# Fitting a nanobody to ribosomal protein eL18

The nanobody covered a patch of helix, strand and loop on large ribosomal subunit protein eL18 from Picrophilus torridus, a surface where charged side chains lay beside hydrophobic ones. All structures here were computer models, and every effect on binding was predicted from them rather than measured.

Target sequence: MSVKVEKKTDSYLKDTIQKLLERSRESGSVFWRDIAIRLSSSRKNYATVNLGKLQRIASDDDIIVIPGYLLSSGVFNKKIKVSAFKISEKALKKLNDAGSEFVNLVDLASENPKGTNIKIIR

Starting nanobody, numbered sequentially along the chain: EVQLVESGGGLVQPGGSLTLSCAASGFTVSNYPMAWYRQAPGKKRELVAGIFKSGATEYMDSVKGRFTISRDNAKNSVYLQMNSLRAEDTAVYYCATRRYASYYGIDDPRGYDLWGQGTLVTVSS

The predicted pose of the binder on its target:
């Protein structure tokens, strides 16, 4: 596995939370505030989702937010847009190979400020 | 083989306008997020404007209402229309994309794996 450039996890986490709260205030939607609150809690409460679970429960064209970690275990061939706080390099490659899209949480909040049609998966 | 080439920079008076162009080769611009960044001497490289794969746009606060990012898929190009230019807009402007997904958002330069060489914009009376 190649070395991830992501470090200073607490700095990245604080920045993500702050920006999600900003997007929530600007849009008036509670969706991204809810995600920010989940990420503000203990790391024990973060979702940990493998691609095998997404294969079982997602439909093509779904927009999915994972308030936590997306990991690579399992077979995956759906065509979805998915966002998470963190994703493993192997999971990212499998998403790309399946023709799916990964979007950073803050970017998705900018693209979809109201959180319309987003499924939260834990 | 893959590259981004910026053009359109130059010297302009305050209040003036410029259009920057970014021609992409070796990939299709509509498949990836595209951004304009700028770097003034002694300053950090900062996001000016971005356009997501979906077509949604993002701007830094100081350029909202003055600058417009757009994408022309037929010409495989991205543009930055800059109006009401100010001295503080003086910088080298870079076009950027990421062809591989990243943790970093559109406003973090660490998320980009392809940069153009830059085009200089000087706003001076």
């Amino acid at each position: 596995m190649s070395v991830k450039v992501e470090k200073k996890t607490d700095s990245y986490l604080k920045d993500t939370i702050q920006k999600l709260l900003e997007r929530s205030r600007e849009s008036g939607s509670v969706f991204w505030r809810d995600i920010a609150i989940r990420l503000s809690s203990s790391r024990k409460n973060y979702a940990t989702v493998n691609l095998g679970k997404l294969q079982r429960i997602a439909s093509d064209d779904d927009i999915i937010v994972i308030p936590g970690y997306l990991l690579s275990s399992g077979v995956f061939n759906k065509k979805i847009k998915v966002s998470a706080f963190k994703i493993s390099e192997k999971a990212l490659k499998k998403l790309n190979d399946a023709g799916s899209e990964f979007v950073n949480l803050v970017d998705l909040a900018s693209e979809n400020p109201k959180g319309t049609n987003i499924k939260i998966i834990r | 083989e893959v590259q981004l080439v910026e053009s359109g920079g130059g010297l302009v008076q305050p209040g003036g306008s410029l259009t920057l162009s970014c021609a992409a080769s070796g990939f299709t611009v509509s498949n990836y997020p595209m951004a304009w960044y700028r770097q003034a001497p002694g300053k950090k490289r900062e996001l000016v404007a971005g356009i997501f794969k979906s077509g949604a746009t993002e701007y830094m606060d100081s350029v909202k209402g003055r600058f417009t990012i757009s994408r022309d898929n037929a010409k495989n190009s991205v543009y930055l229309q800059m109006n009401s230019l100010r001295a503080e807009d003086t910088a080298v402007y870079y076009c950027a994309t990421r062809r591989y997904a990243s943790y970093y958002g559109i406003d973090d330069p660490r998320g980009y794996d392809l940069w153009g060489q830059g085009t200089l914009v000087t706003v001076s009376s």

At the start, the binder's CDR2 residues F52, S54 and A56 gathered around target E111, and binder E58 formed a salt bridge with target R23. In CDR3, A101 lay against target L92 and F102, Y103 against target I87 and nearby residues, and I106 against target D107.

## 1. Y104W

Y104W, in CDR3, was predicted to make a better binder. The tyrosine had only grazed the target. In a shifted pose, tryptophan packed against target Y12 and D15, and its backbone hydrogen-bonded to target N104. Binder S102 also gained a backbone bond to that asparagine, while binder Y103 lost one. The larger ring may have helped reseat the loop. This design became the incumbent, the one to build on.

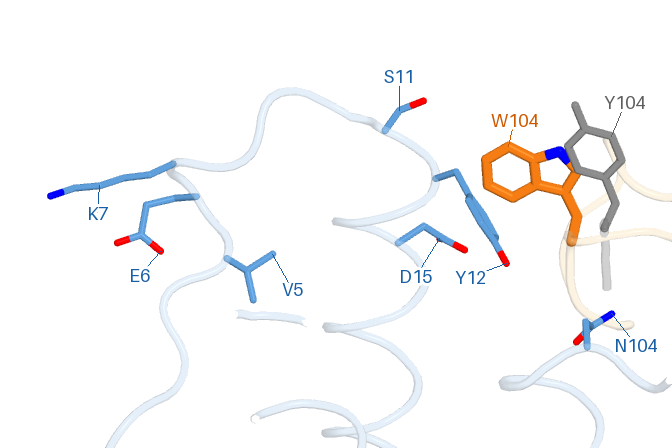
Y104W near target Y12, D15 and N104, with the old side chain gray, the new one orange and target residues blue. Each close-up shows one of several predicted models, with close polar atoms joined by dashes; only those that persist from model to model count as bonds in the text.

## 2. K53N

By prediction, K53N in CDR2 left the binder holding the target less tightly. Asparagine hydrogen-bonded to target E101, which lysine had scarcely reached, but salt bridges to target R23 and K19 and a hydrogen bond to target S110 disappeared elsewhere. Removing a positive charge beside an acidic residue may also have hurt. The incumbent stayed.

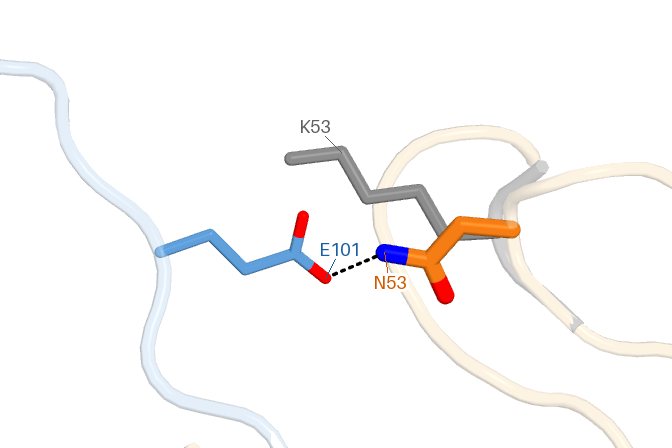
K53N beside target E101.

## 3. A101W and Y103R

In summary, the CDR3 substitutions A101W and Y103R were a neutral change in predicted binding. Tryptophan extended alanine's contact with target L92 to I87 and F102. Arginine made backbone bonds to target Y12 and N104, but lost most of tyrosine's packing and brought its positive charge near target K86. The pose shifted, and gains and losses apparently cancelled. Neither substitution was kept.

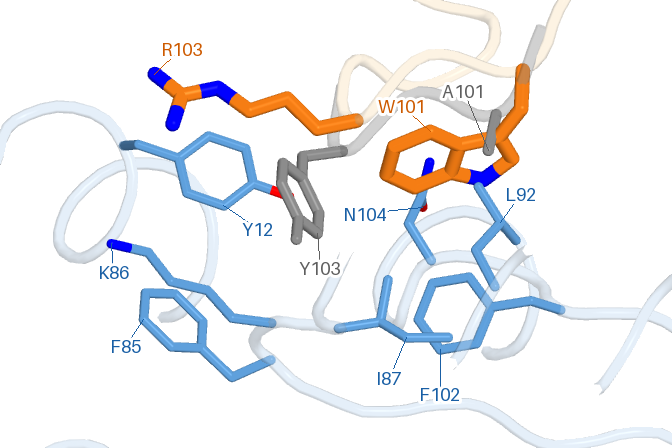
A101W and Y103R among target Y12, K86, I87, L92 and F102.

## 4. P33I and A101S

Set against the incumbent, the variant with P33I and A101S was a stronger predicted binder. Position 33, in CDR1, made no lasting target contact before or after. Serine traded alanine's contact with target L92 for packing against E101 and F102, hydrogen-bonding to the F102 backbone and, through its own backbone, to target N96. The pose shifted, and binder K53 gained a salt bridge with target E101. A small polar residue plausibly suited this strand, though neither substitution was tested alone. Both were carried forward.

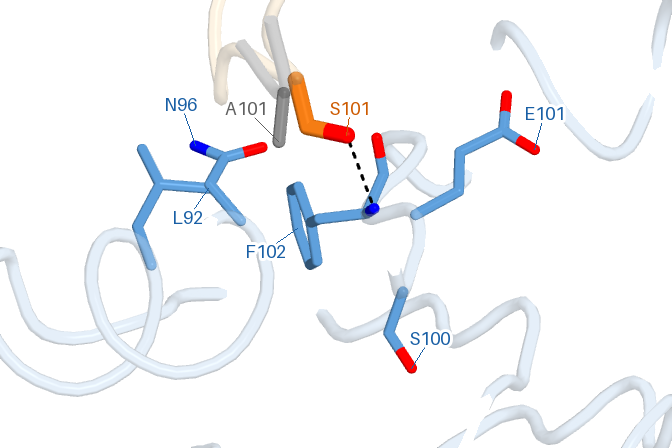
A101S near target N96, E101 and F102, with the old binder laid onto the new pose.

## 5. K53H and W104M

Once K53H and W104M were made, the binder was expected to grip far more loosely than the incumbent. Histidine, usually uncharged, lost lysine's packing and salt bridge with target E101. Methionine lay against target K4, replacing a tryptophan that by now only brushed the target. The missing charge pair was a plausible cause, but the two effects could not be separated. Both were discarded.

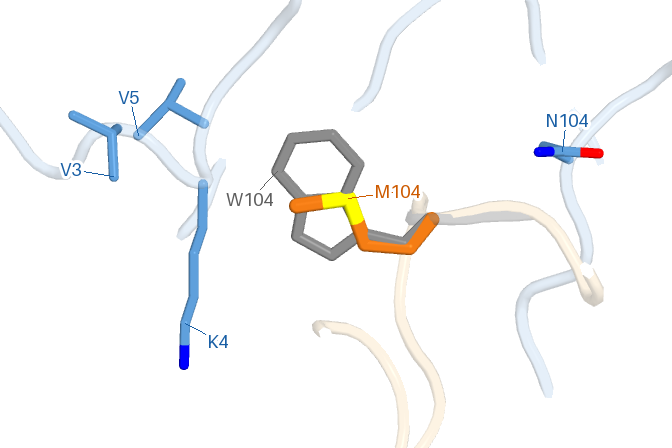
W104M near target V3, K4, V5 and N104.

## 6. Y100K and Y103S

The bottom line on Y100K and Y103S, both in CDR3, was slightly improved predicted binding. Lysine rested against target N96, as tyrosine had. Position 103 gave up its packing against target I87 and gained a backbone hydrogen bond to target N104, perhaps because a shorter side chain let the loop settle closer. The pair entered the incumbent together.

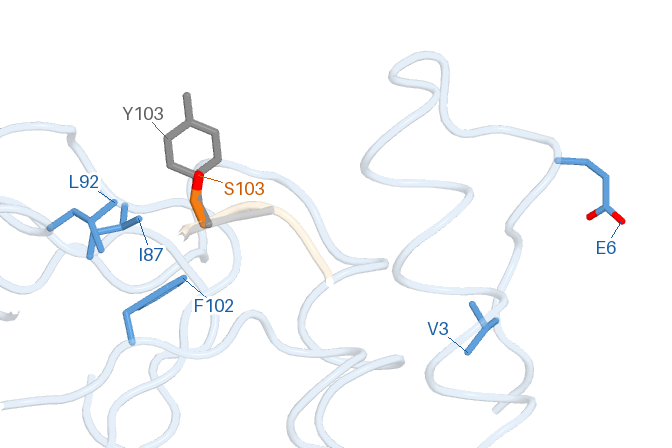
Y103S near target I87, L92 and F102.

## 7. K100L and I106Y

K100L with I106Y gave a far worse binder in the prediction. Both CDR3 positions kept their contacts, 100 with target N96 and 106 with target D107. The losses appeared in CDR2: binder F52 left target D107, and binder S54 exchanged its packing and hydrogen bond with target E111 for a bond to that residue's backbone. The pair may have disturbed CDR2 indirectly, and it was dropped.

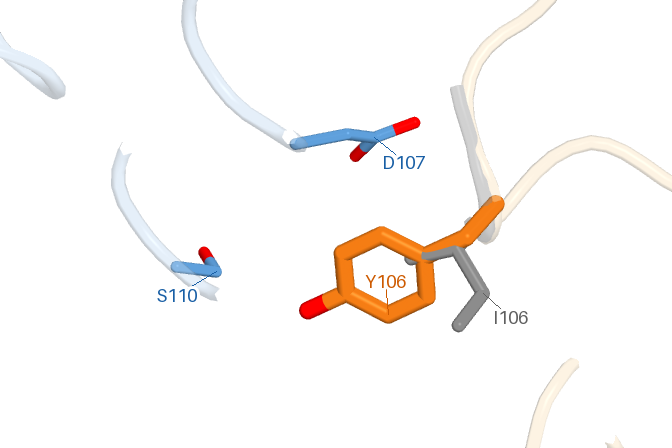
I106Y beside target D107 and S110.

## 8. S102W

S102W probably left the binder holding far less tightly, according to the modelling. This CDR3 serine had made only glancing contact with target L92 and F102. With tryptophan, the binder could not be placed reliably, so there were no new contacts to interpret. There may have been no room for the ring. Serine remained.

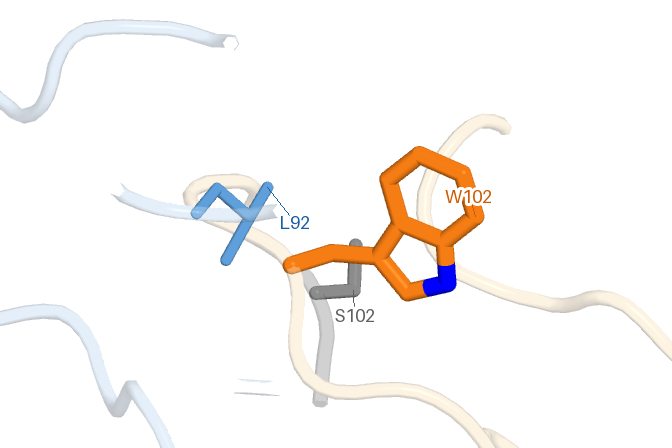
S102W near target L92.

## 9. K53R and G105H

In sum, K53R with G105H was a large predicted setback. Arginine preserved the salt bridge to target E101. Where the CDR3 glycine had hardly met the target, histidine packed against target Y12, D15, T16 and V106, hydrogen-bonding to D15 and T16. However, the pose moved, and binder S101 lost its bonds to target N96 and its packing against target E101. The new contacts apparently displaced more valuable ones, and the incumbent stood.

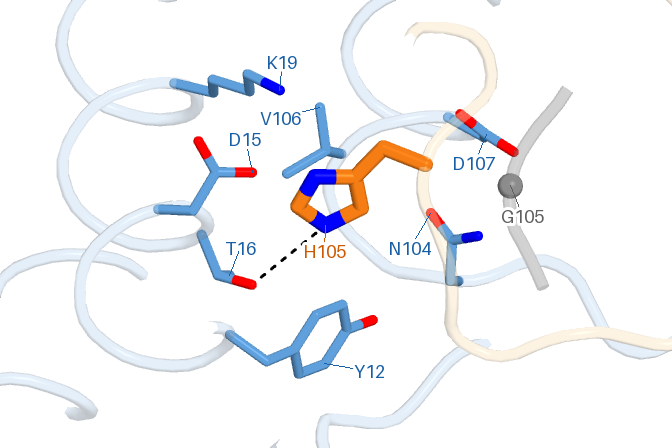
G105H among target Y12, D15, T16 and V106.

## 10. K53R and S102V

Compared with the incumbent, the variant with K53R and S102V was computed to be an equivalent binder. Arginine paired with target E101 as lysine had, and valine, like serine, only skimmed target L92 and F102. A new salt bridge from binder R98 to target D107 perhaps offset contacts that binder S101 lost with target N96 and E101. The pair was not adopted.

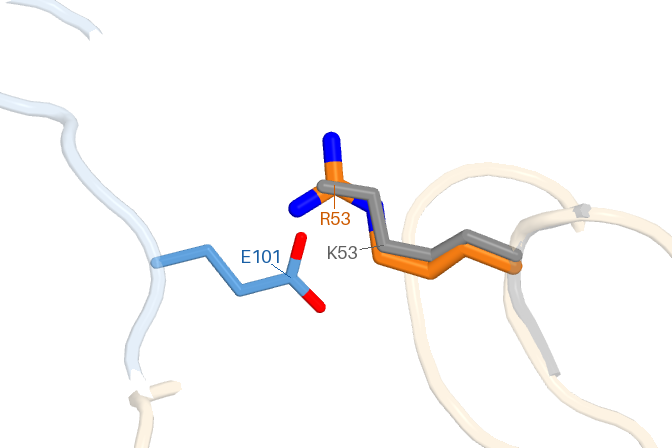
K53R beside target E101.

## 11. K53R and E58F

With K53R and E58F made in CDR2, the binder was expected to grip slightly more tightly than the incumbent. Position 53 kept its packing and salt bridge with target E101. Phenylalanine surrendered glutamate's salt bridge with target R23 and hydrogen bond to target S110, lying against S110 instead. Exposed polar bonds compete with water, so covering the surface with a ring may have been a fair exchange, although E58F was never tested alone. Both substitutions were kept.

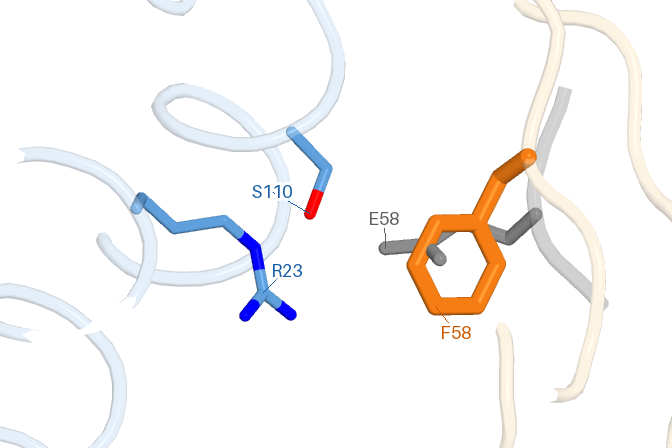
E58F near target R23 and S110.

## 12. R53K and S103Y

The upshot of the reversions R53K and S103Y was poorer predicted binding. Lysine held the salt bridge with target E101 but lacked arginine's packing. Tyrosine lost serine's backbone bond to target N104 and found no firm contact in return. Binder F52, S54 and F58 each lost some packing too, suggesting a looser fit across CDR2. The incumbent retained R53 and S103.

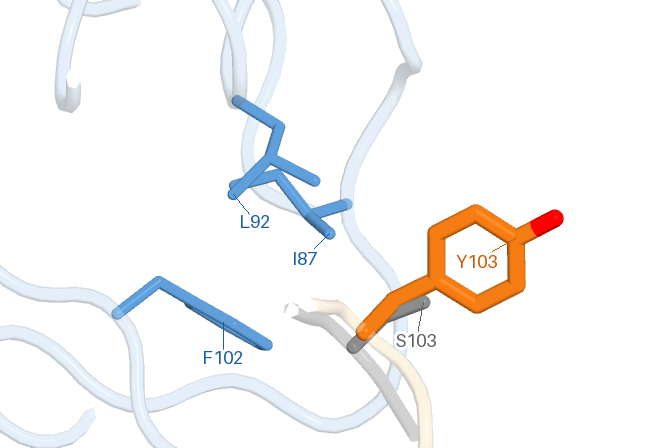
S103Y near target I87, L92 and F102.

## 13. F52Y

F52Y, in CDR2, was predicted to be a neutral change. Both rings packed against target D107, S110 and E111. The added hydroxyl hydrogen-bonded to target D107, possibly just repaying the cost of shedding water. Phenylalanine stayed.

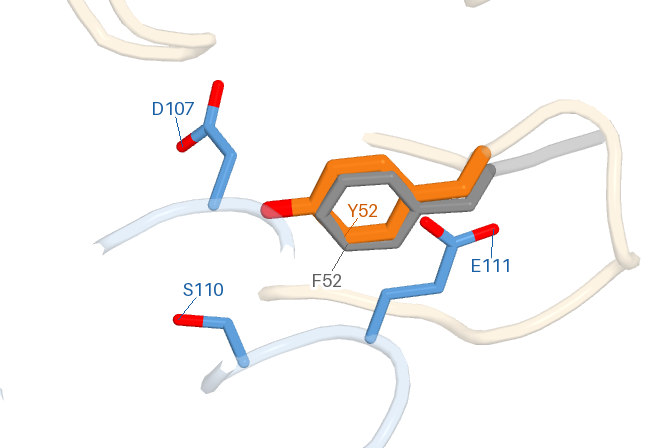
F52Y beside target D107, S110 and E111.

## 14. W104N

In the modelling, W104N left the binder holding about as tightly as before. Both side chains merely brushed target N104 and D107, and binder S54 lost its packing against target E111 with little apparent cost. The tryptophan that helped in the first design seemed dispensable in this later pose. The incumbent was unchanged.

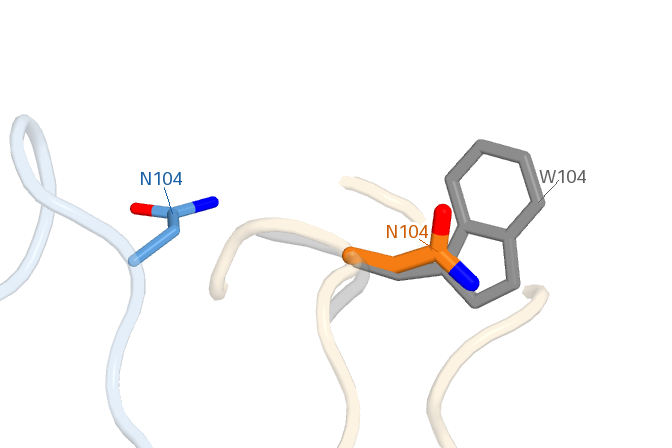
Binder substitution W104N near target N104.

## What the target wanted

The best design was the eleventh, carrying P33I, K53R, E58F, Y100K, A101S, Y103S and Y104W. It was predicted to bind far better than the starting nanobody, through a confidently modelled interface.

Final sequence: EVQLVESGGGLVQPGGSLTLSCAASGFTVSNYIMAWYRQAPGKKRELVAGIFRSGATFYMDSVKGRFTISRDNAKNSVYLQMNSLRAEDTAVYYCATRRKSSSWGIDDPRGYDLWGQGTLVTVSS

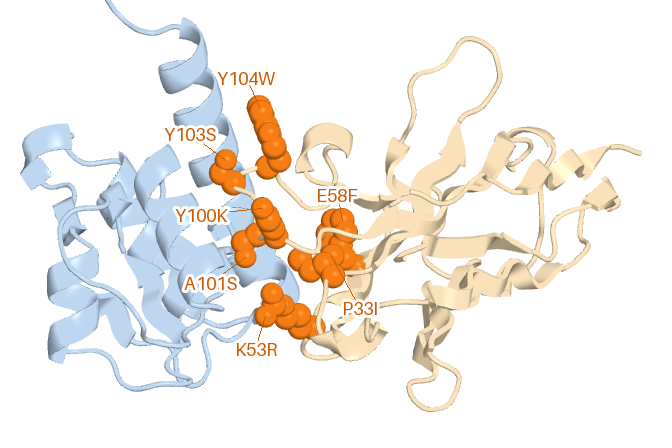
The final complex, with the target pale blue, the binder pale orange and side chains that differ from the start as orange spheres.

In CDR2, the predictions favored an aromatic ring at 52 over target D107, S110 and E111, with the small S54 and A56 against E111. They preferred lysine or arginine at 53, opposite target E101, and accepted phenylalanine at 58 against target S110.

In CDR3, they favored designs with serines at 101 and 103, where hydrogen bonds involving backbone atoms tied the loop to target N96, F102 and N104, while binder I106 held target D107. Position 104 ultimately needed no large ring. Most retained substitutions arrived in pairs, so their individual worth remained uncertain.

The predictions argued against removing the positive charge at binder position 53 or putting tryptophan at 102 and, less certainly, against added bulk at 105 or 106. Extra contacts at one position were no guarantee of better predicted binding when others were lost around it.